The target is a BRCT domain-containing protein from bony fishes (Teleostei), possibly one domain of the full protein. The binder is a nanobody, and residues are numbered sequentially along each chain as shown.

Target sequence: EDPYGGSTDENTDAEAEQDHPIPDLPDFLNGKHFFLYGKFPNNDRRLLLRYIVAFNGVIEDYMTEKVQFVVTSEGWHSSFEDALVDNSNLCFVKPAWIYAINERQKMLPYQPYTVVP

Starting binder, the first reference: QVQLVESVGGLVQPGDSLRLSCAASGPGVSLYDMAWFRQVPGKEREFVSHISRDGSTYYADSVEGRFTISRDSAKRTVYLQMNTLAPEDTAAYYCAAGDAEYLLSYGYTSGISWGQGTLVTVSS

Structure prediction before any mutation:
């Protein structure tokens, strides 16, 4: 007995064949140049590097005129004032800025995360 | 990029003292830690001493108690006072500047600015 017209169709739900386009890579930090300064707790330096690169930011290994943001877990130090004399465009920011961008998946203003005296 | 210029080294006898200096210039130099490394021909460059931006100092075991690192922020100069020199201290001495993480990293020299090196010879 073979009333079967052929093989049993597999249950191919449409969700298995849905075309979920790969999202564009986030570019929240595109065009922004970062220097990771000093000690970071819990090896956060690696995490920050991964997020910044993933968001199309640039990690500078050297302090140069290209650096816009100095990311640090340390408190304000007089050397920051000296650096601002040399380059008044520097912004000293806490890692929390980068973490917040990642958590919310959008660009956020840095000003609330500024390291202050 | 930060530029580093070491003082002239020298030829000295065992037991003598010698002071090296390293003048730093360039953008953001105030954010860098400073260090001295040395290299004997045919060997890897080795850590000698480190001074952080807050003035904390660190030394390789082989030089602790004999060498002193110091920093004059106003002149952007770091010094290495080498006392009780011995033949094993013969090396090219290099001033280095960079973020603390780069200076303390094993096996990596990216992110470190180096001086040209200066020869110190200790011979009887």
């Amino acid at each position: 007995e073979d009333p079967y017209g052929g093989s049993t169709d597999e249950n191919t739900d449409a969700e298995a064949e849905q075309d979920h386009p790969i999202p564009d890579l986030p570019d929240f930090l595109n065009g922004k140049h970062f220097f990771l300064y000093g000690k970071f707790p819990n090896n956060d330096r690696r995490l920050l590097l991964r997020y910044i690169v993933a968001f199309n930011g640039v990690i500078e290994d050297y302090m140069t005129e290209k650096v816009q943001f100095v990311v640090t877990s340390e408190g304000w130090h007089s050397s920051f004032e000296d650096a601002l004399v040399d380059n008044s465009n520097l912004c000293f920011v806490k890692p929390a800025w980068i973490y917040a961008i990642n958590e919310r998946q959008k660009m956020l203003p840095y000003q609330p995360y500024t390291v202050v005296p | 990029q930060v530029q580093l210029v070491e003082s002239v080294g020298g030829l000295v006898q065992p037991g003598d003292s010698l002071r090296l200096s390293c003048a730093a210039s360039g953008p953001g130099v105030s954010l860098y830690d400073m260090a001295w490394f040395r290299q004997v021909p045919g060997k890897e460059r080795e850590f000698v001493s480190h001074i952080s931006r807050d003035g904390s100092t660190y030394y390789a075991d082989s030089v602790e108690g004999r060498f002193t690192i110091s920093r004059d922020s106003a002149k952007r100069t770091v010094y290495l006072q080498m006392n009780t020199l011995a033949p094993e201290d013969t090396a090219a001495y290099y001033c280095a500047a960079g973020d603390a993480e780069y200076l303390l990293s094993y096996g990596y020299t990216s992110g470190i600015s180096w001086g040209q090196g200066t020869l110190v010879t200790v011979s009887s």

Structures and outcomes alike are computed, not measured: each reported effect rests on how a structure prediction model rated the interface.

## Round 1: I112R + S113D

Two neighbouring changes were made late in the binder's CDR3. In the reference, Ile112 and Ser113 each made only marginal contact with the target's Tyr62, a loop residue.

I112R + S113D appeared strongly detrimental to binding in the prediction, so the reference stayed as it was. The model found no dependable placement for the new side chains. One possible reason is that two charged groups arrived where a nonpolar and a small polar residue had been, though the round cannot separate them.

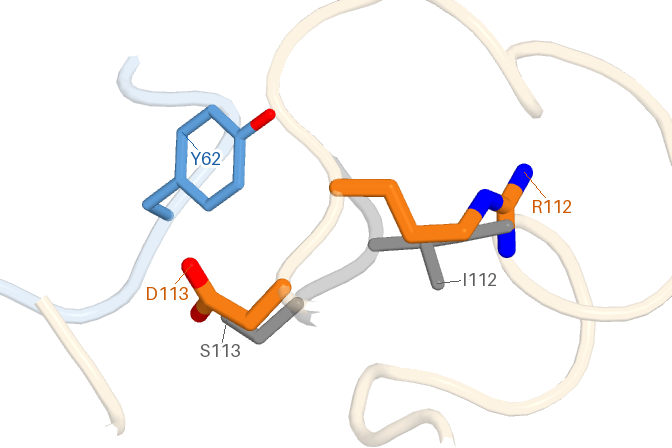
I112R + S113D near the target's Tyr62, with the old side chains gray, the new ones orange and target residues blue, the variant being laid onto the earlier design's pose. Dashes in these pictures mark polar contacts in a single prediction; only those that persist from model to model count as bonds in the text.

## Round 2: Y32H + S110Q

This round paired a CDR1 change with a CDR3 change. Tyr32 packed against the target's Phe35 and Met63 and its side chain hydrogen-bonded to the backbone of Met63. Ser110 hydrogen-bonded to the target's Asp61.

The binder with Y32H + S110Q was predicted to be a far weaker hit than the reference, which was kept. No reliable pose emerged for either new residue. Histidine is smaller than tyrosine and may have filled the site less well, but the change at 110 could equally be responsible.

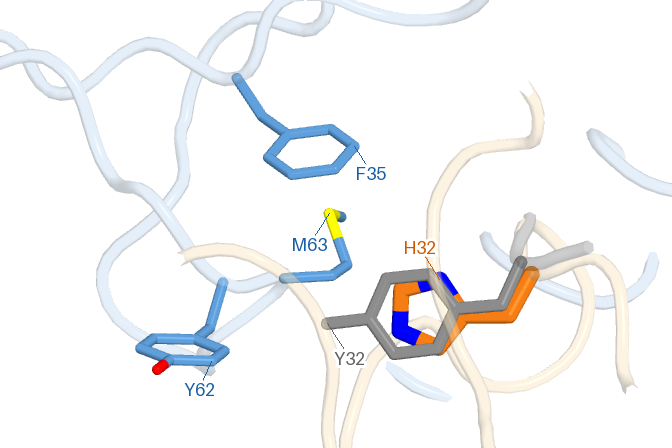
Y32H beside the target's Phe35, Tyr62 and Met63.

## Round 3: D99W

A single change was made to the binder: D99W, in CDR3. Asp99 was well connected. It packed on the target's Phe35 and Tyr37, hydrogen-bonded to the backbone of Gly38, and formed a salt bridge with Arg45 on a helix.

The predicted outcome for binding was a steep decline, and the change was not carried forward. Trp99 could not be placed with confidence. Tryptophan is much bulkier and less polar than aspartate, which probably suits a spot lined with polar partners poorly.

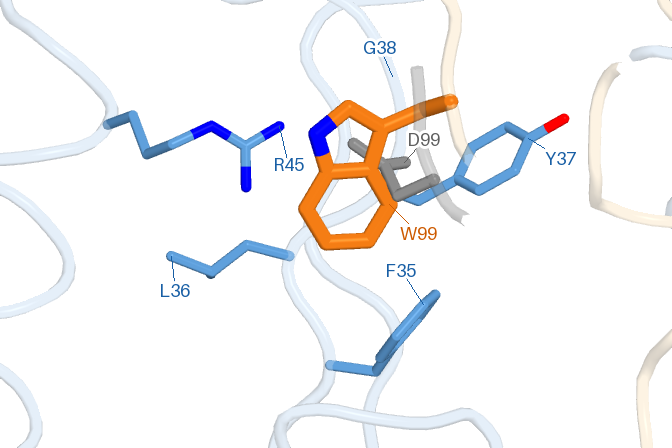
D99W with the target's Phe35, Leu36, Tyr37, Gly38 and Arg45.

## Round 4: Y32G

Here Tyr32 was changed alone, to glycine. The reference was still the starting design, so the tyrosine had the same contacts as before: packing on the target's Phe35 and Met63, and a hydrogen bond to the backbone of Met63.

Predicted binding to the target after Y32G: much reduced, tentatively. The reference stood. The model gave no trustworthy pose, but glycine has no side chain with which to replace either the aromatic packing or the hydrogen bond, and that is the likely reason.

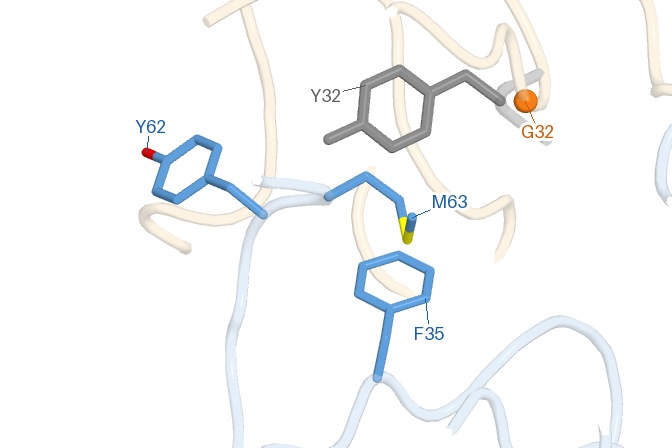
Y32G near the target's Phe35, Tyr62 and Met63, the variant being laid onto the earlier design's pose.

## Round 5: S113L

Ser113, near the end of CDR3, was changed to leucine. The serine made only slight contact with the target's Tyr62.

S113L appeared detrimental to binding in the prediction, and the reference was retained. Leu113 did pack against Tyr62, while the binder's Tyr32 lost its packing on the target's Phe35. The larger nonpolar side chain may have gained one contact at the expense of a more useful one.

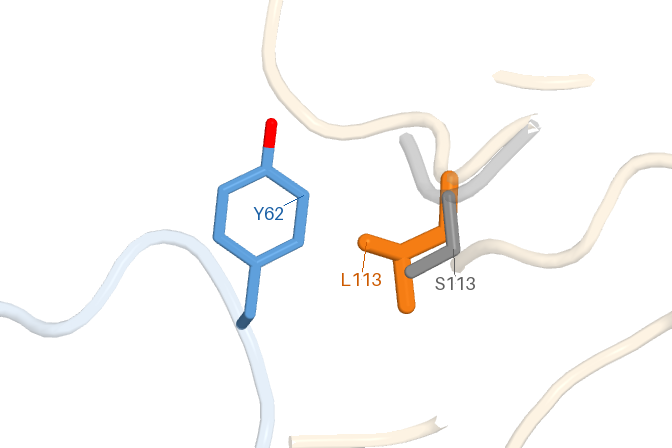
S113L beside the target's Tyr62.

## Round 6: Y102D

Tyr102 in CDR3 was changed to aspartate. The tyrosine hydrogen-bonded to Asp61 in a target loop.

The binder with Y102D was predicted to be a far weaker hit than the reference, so tyrosine remained. Asp102 had no dependable pose, and the contacts therefore do not explain the size of the drop.

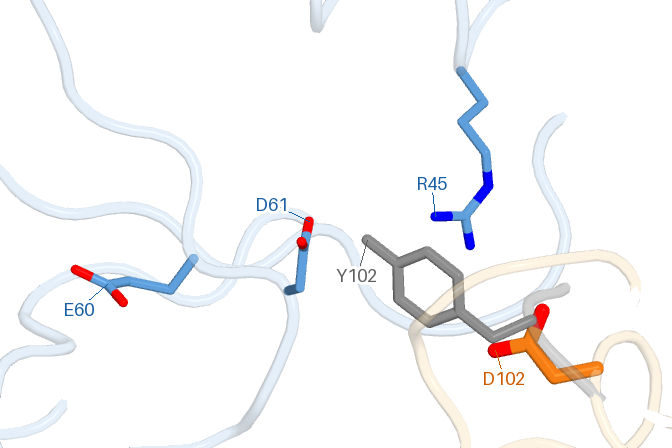
Y102D with the target's Arg45, Glu60 and Asp61.

## Round 7: L31P + E101D

Two changes were made to the binder: L31P in CDR1 and E101D in CDR3. Leu31 packed against a broad set of target residues, namely Tyr37, Met63, Ser79, Phe80, Ala83 and Phe92. Glu101 packed on Arg45.

The predicted outcome for binding was a large decline, and neither change was kept. Neither residue was placed reliably. Proline offers less nonpolar surface than leucine, which may matter at so well-packed a position, but the shortened acid at 101 came with it and cannot be ruled out.

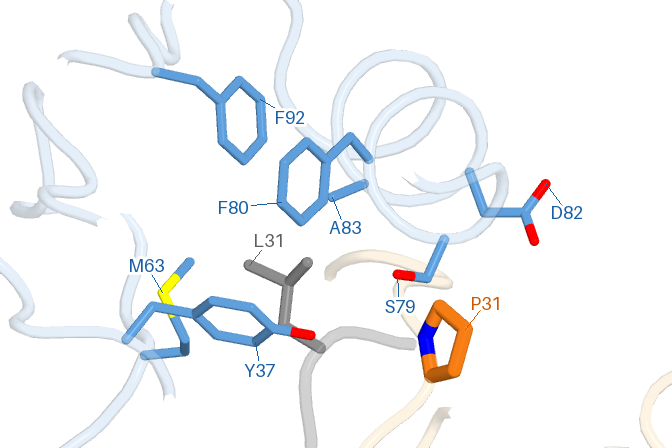
L31P with the target's Tyr37, Met63, Ser79, Phe80, Asp82, Ala83 and Phe92, the variant being laid onto the earlier design's pose.

## Round 8: D99Q + I112V

Both changes were in CDR3. Asp99 still packed on the target's Phe35 and Tyr37, hydrogen-bonded to the backbone of Gly38 and formed a salt bridge with Arg45. Ile112 lightly touched Tyr62.

Predicted binding to the target after D99Q + I112V: improved, tentatively. Both changes were carried into a new reference. Gln99 kept the packing, hydrogen-bonded to the backbones of Leu36 and Gly38, and exchanged the salt bridge with Arg45 for a hydrogen bond. Val112 touched Tyr62 as lightly as before. Elsewhere, the binder's Leu31 gained a backbone hydrogen bond to Tyr37 but lost Phe92, and Arg53 gained packing on Ser79. Glutamine's longer, neutral polar side chain may suit this group of partners, although I112V shares any credit.

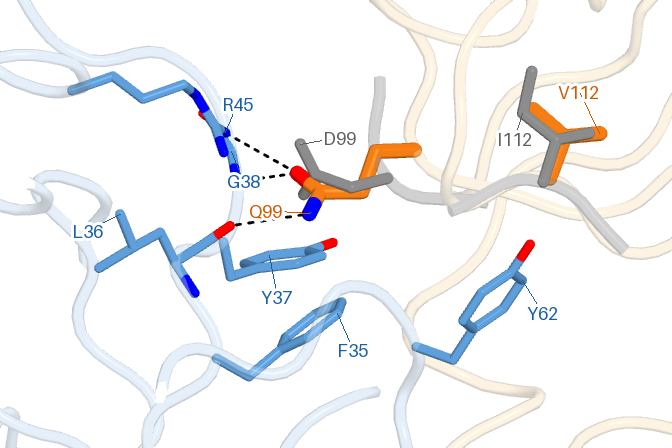
D99Q + I112V with the target's Phe35, Leu36, Tyr37, Gly38, Arg45 and Tyr62.

## Round 9: G98A

Gly98 sits next to Gln99 in CDR3. It had no lasting contact with the target, and it was changed to alanine, which adds only a methyl group.

G98A appeared beneficial to binding in the prediction and joined D99Q and I112V in the reference. Ala98 made no steady contact with the target either, and the backbone hydrogen bond from the binder's Gly28 to the target's Asp86 was lost. The contacts do not explain the gain.

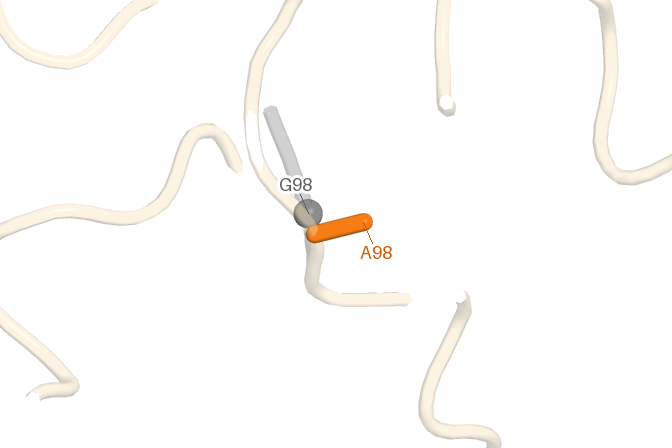
G98A, with no target residue close enough to be drawn.

## Round 10: S110R

Ser110 in CDR3 was changed to arginine. In the new reference, the serine's side chain hydrogen-bonded to the target's Asp61 and its backbone to Tyr62.

The binder with S110R was predicted to be a comparable hit to the reference, which was left unchanged. Arg110 packed on Asp61 and formed a salt bridge with it. A favourable pairing of opposite charges may simply have offset the hydrogen bonds it replaced.

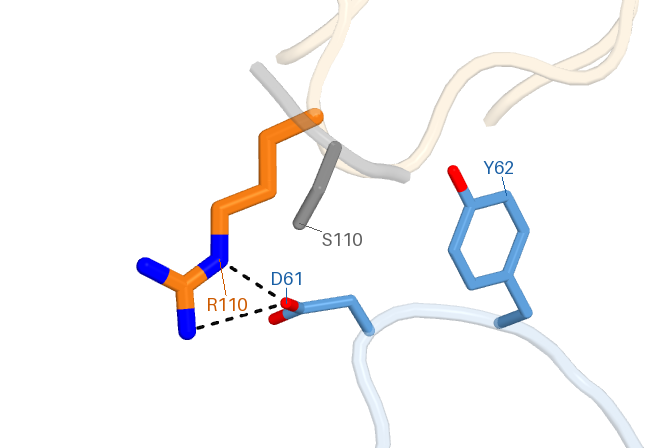
S110R with the target's Asp61 and Tyr62.

## Round 11: L31F

A single change was made to the binder: L31F, in CDR1. Leu31 now packed on the target's Tyr37, Met63, Ser79, Phe80 and Ala83, with a backbone hydrogen bond to Tyr37.

The predicted outcome for binding was a large decline, so leucine stayed. Phe31 reached more nonpolar residues, adding Phe35, Val70 and Phe92, but lost Ser79 and the backbone hydrogen bond. Three contacts formed elsewhere: Glu101 with Arg45, Tyr102 with Asp61, and Val112 with Tyr62. Others vanished: Pro27 with Thr64, Ser30 with the backbone of Ala83, and Arg53 with Ser79. The bulkier ring may have disturbed its neighbours more than its extra packing was worth.

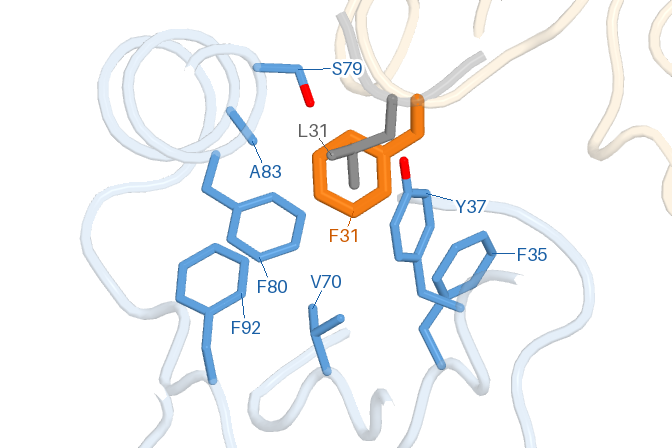
L31F with the target's Phe35, Tyr37, Val70, Ser79, Phe80, Ala83 and Phe92.

## Round 12: L31Y + Y32S

Adjacent CDR1 residues were changed together. Leu31 had the contacts just described for the reference, and Tyr32 packed on the target's Met63 and hydrogen-bonded to its backbone.

Predicted binding to the target after L31Y + Y32S: much reduced, tentatively. Neither change was adopted. The model could not settle the new residues. Serine is far smaller than tyrosine and has no ring to pack on Met63, a plausible cause, but the bulky polar tyrosine at 31 may have contributed as much.

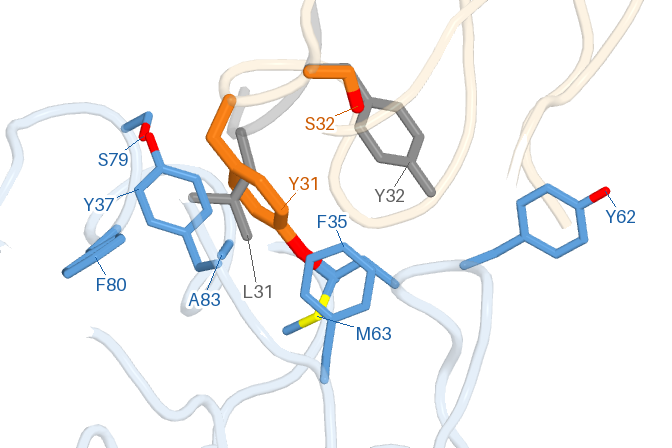
L31Y + Y32S with the target's Phe35, Tyr37, Tyr62, Met63, Ser79, Phe80 and Ala83.

## Round 13: R53N

Arg53 in CDR2 was changed to asparagine. The arginine hydrogen-bonded to the target's Tyr37 and Ser79, packed on those two and His77, and formed a salt bridge with Glu74.

R53N appeared strongly detrimental to binding in the prediction, and arginine was retained. Asn53 kept both hydrogen bonds but neither the packing nor the salt bridge. Gly28 regained its link to Asp86 and Glu101 formed a salt bridge with Arg45, while Leu31 lost its hydrogen bond to Tyr37, Asp54 its bond to His77, and Gln99 its bond to Arg45. The likely reason is that asparagine is shorter and has no positive charge to offer Glu74.

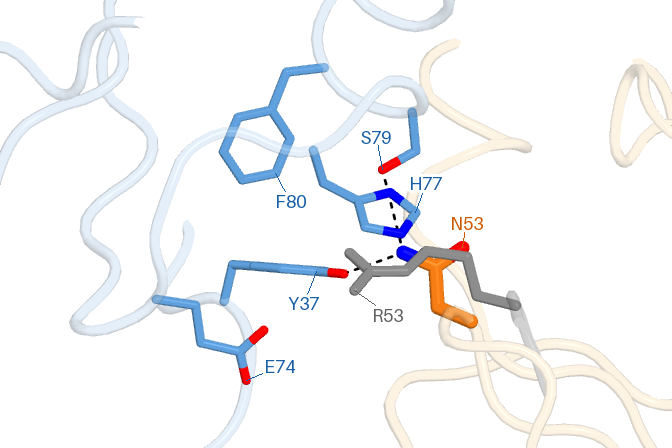
R53N with the target's Tyr37, Glu74, His77, Ser79 and Phe80.

## Round 14: Y58R

Tyr58 in CDR2, which had no lasting contact with the target, was changed to arginine.

The binder with Y58R was predicted to be a comparable hit to the reference, and the tyrosine was kept. Arg58 made no steady contact either. Gly28 regained its hydrogen bond to Asp86, and Arg53 lost its packing on Ser79. A side chain away from the target would be expected to matter little.

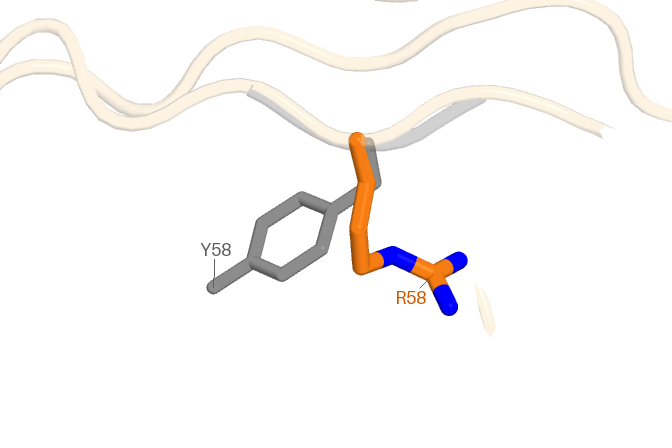
Y58R, with no target residue close enough to be drawn.

## Round 15: G111M

A single change was made to the binder: G111M, in CDR3. Gly111 lay lightly against the target's Asp61 and Tyr62.

The predicted outcome for binding was a large decline, so glycine remained. Met111 had no stable contact with the target. Three contacts disappeared elsewhere: Arg53 packing on Ser79, Asp54 bonding to His77, and Gln99 bonding to Arg45. A long side chain in place of none may have crowded this close-fitting stretch.

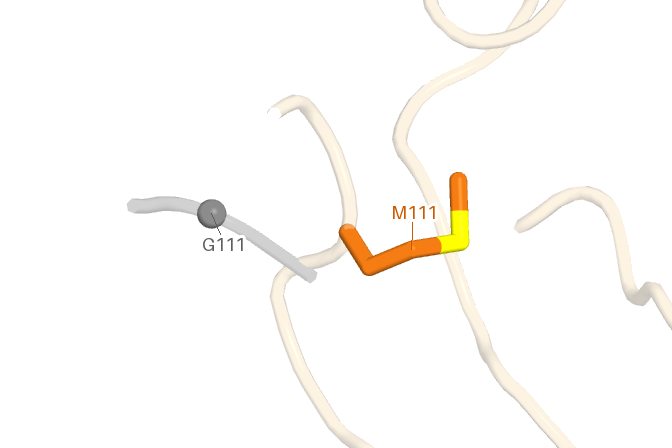
G111M, with the old binder laid onto the new pose and no target residue close enough to be drawn.

## Round 16: Y102D + V112I

Both changes were in CDR3, and the second restored the starting residue. In the current reference, Tyr102 only grazed the target's Arg45 and Asp61, and Val112 only grazed Tyr62.

Predicted binding to the target after Y102D + V112I: unchanged, tentatively. The reference kept Tyr102 and Val112. Asp102 made no steady contact, Ile112 still brushed Tyr62, and Asp54 lost its hydrogen bond to His77. Since little contact was at stake at either position, a small effect is unsurprising. Y102D had fared far worse in the starting design, so its effect seems to depend on the surrounding changes.

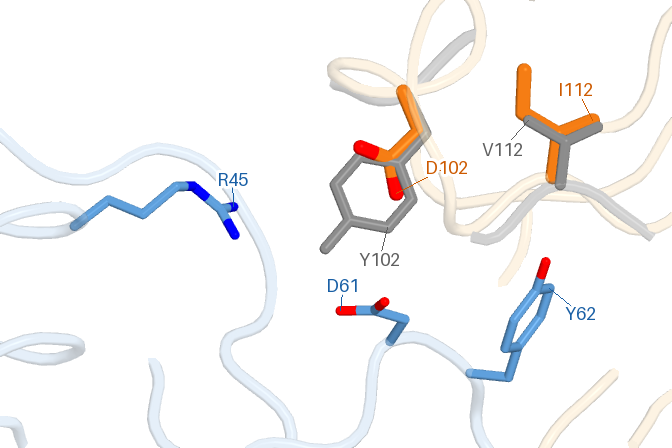
Y102D + V112I with the target's Arg45, Asp61 and Tyr62.

## Round 17: S30F

Ser30 in CDR1 was changed to phenylalanine. The serine hydrogen-bonded to the backbones of Ser79 and Ala83 on a target helix and packed on Ser79 and Asp82.

S30F appeared detrimental to binding in the prediction, and serine was kept. Phe30 packed on Asp82, Ala83 and Asp86, but both hydrogen bonds were gone. Leu31 and Arg53 also lost their packing on Ser79, and Asp54 its bond to His77. A nonpolar ring cannot replace serine's hydrogen bonds, which probably explains the loss.

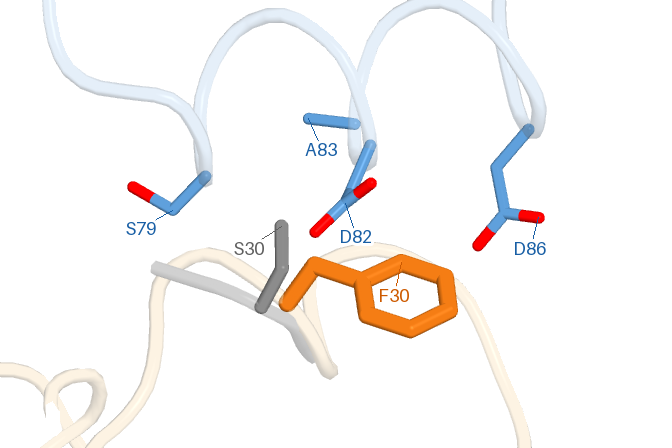
S30F with the target's Ser79, Asp82, Ala83 and Asp86.

## Round 18: E101Y

Glu101 in CDR3 was changed to tyrosine. In the reference, the glutamate packed on the target's Lys39.

The binder with E101Y was predicted to be a weaker hit than the reference, so glutamate stayed. Tyr101 packed on Arg45 instead. Gly28 regained its hydrogen bond to Asp86, and Tyr102 both packed on and hydrogen-bonded to Asp61. Those gains did not compensate, perhaps because tyrosine lacks the negative charge that suits a site near lysine and arginine.

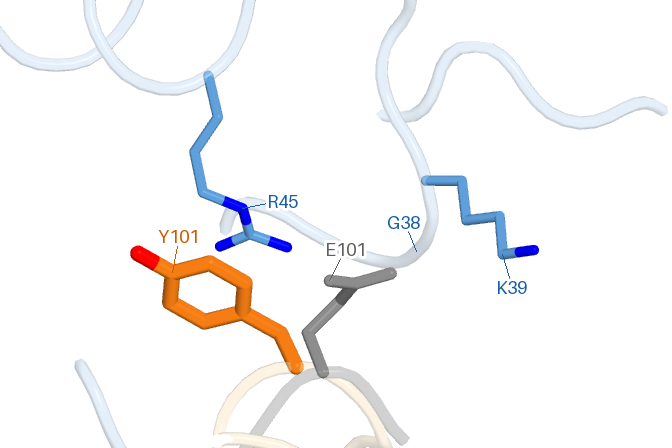
E101Y with the target's Gly38, Lys39 and Arg45.

## The final design

The best design was the one reached in round 9, the starting binder with G98A + D99Q + I112V. It was predicted to be a far stronger hit than the start, with a confidently modelled interface.

Final sequence: QVQLVESVGGLVQPGDSLRLSCAASGPGVSLYDMAWFRQVPGKEREFVSHISRDGSTYYADSVEGRFTISRDSAKRTVYLQMNTLAPEDTAAYYCAAAQAEYLLSYGYTSGVSWGQGTLVTVSS

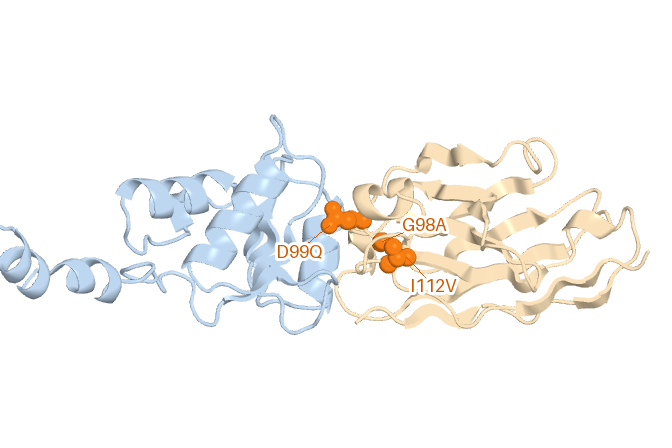
The whole final complex, with the target pale blue, the binder pale orange and the side chains that differ from the start shown as orange spheres.

## What this target wants from a binder

The predictions favor a nonpolar, leucine-sized side chain at 31, set among the target's Tyr37, Met63, Phe80 and Ala83. Phenylalanine alone was much worse there; proline and tyrosine also failed, but only in pairs. Next to it, position 32 favors tyrosine, which packs on Met63 and bonds to its backbone. Position 30 favors a small polar residue that can hydrogen-bond to the helix at Ser79 and Ala83.

Position 53 favors a long, positively charged side chain to meet Glu74; keeping hydrogen bonds alone was not enough. Position 99 favors a mid-sized polar residue facing Arg45 and the backbones of Leu36 and Gly38. Glutamine looks promising, though it arrived with I112V, while bulky tryptophan fared badly. Glutamate is the better choice at 101, near Lys39 and Arg45.

Around Asp61 and Tyr62, serine and arginine looked equivalent at 110. Glycine is favored at 111 and serine over leucine at 113, while 112 accepts a modest nonpolar residue. Alanine at 98 helped for reasons the contacts do not reveal, position 58 seems tolerant, and the verdict on 102 depends on the rest of the design.

The changes to avoid are those that add bulk at 30, 31, 99 or 111, or remove the ring at 32 or the charge at 53. New contacts alone are a poor guide: several changes gained some and were still predicted to bind less well.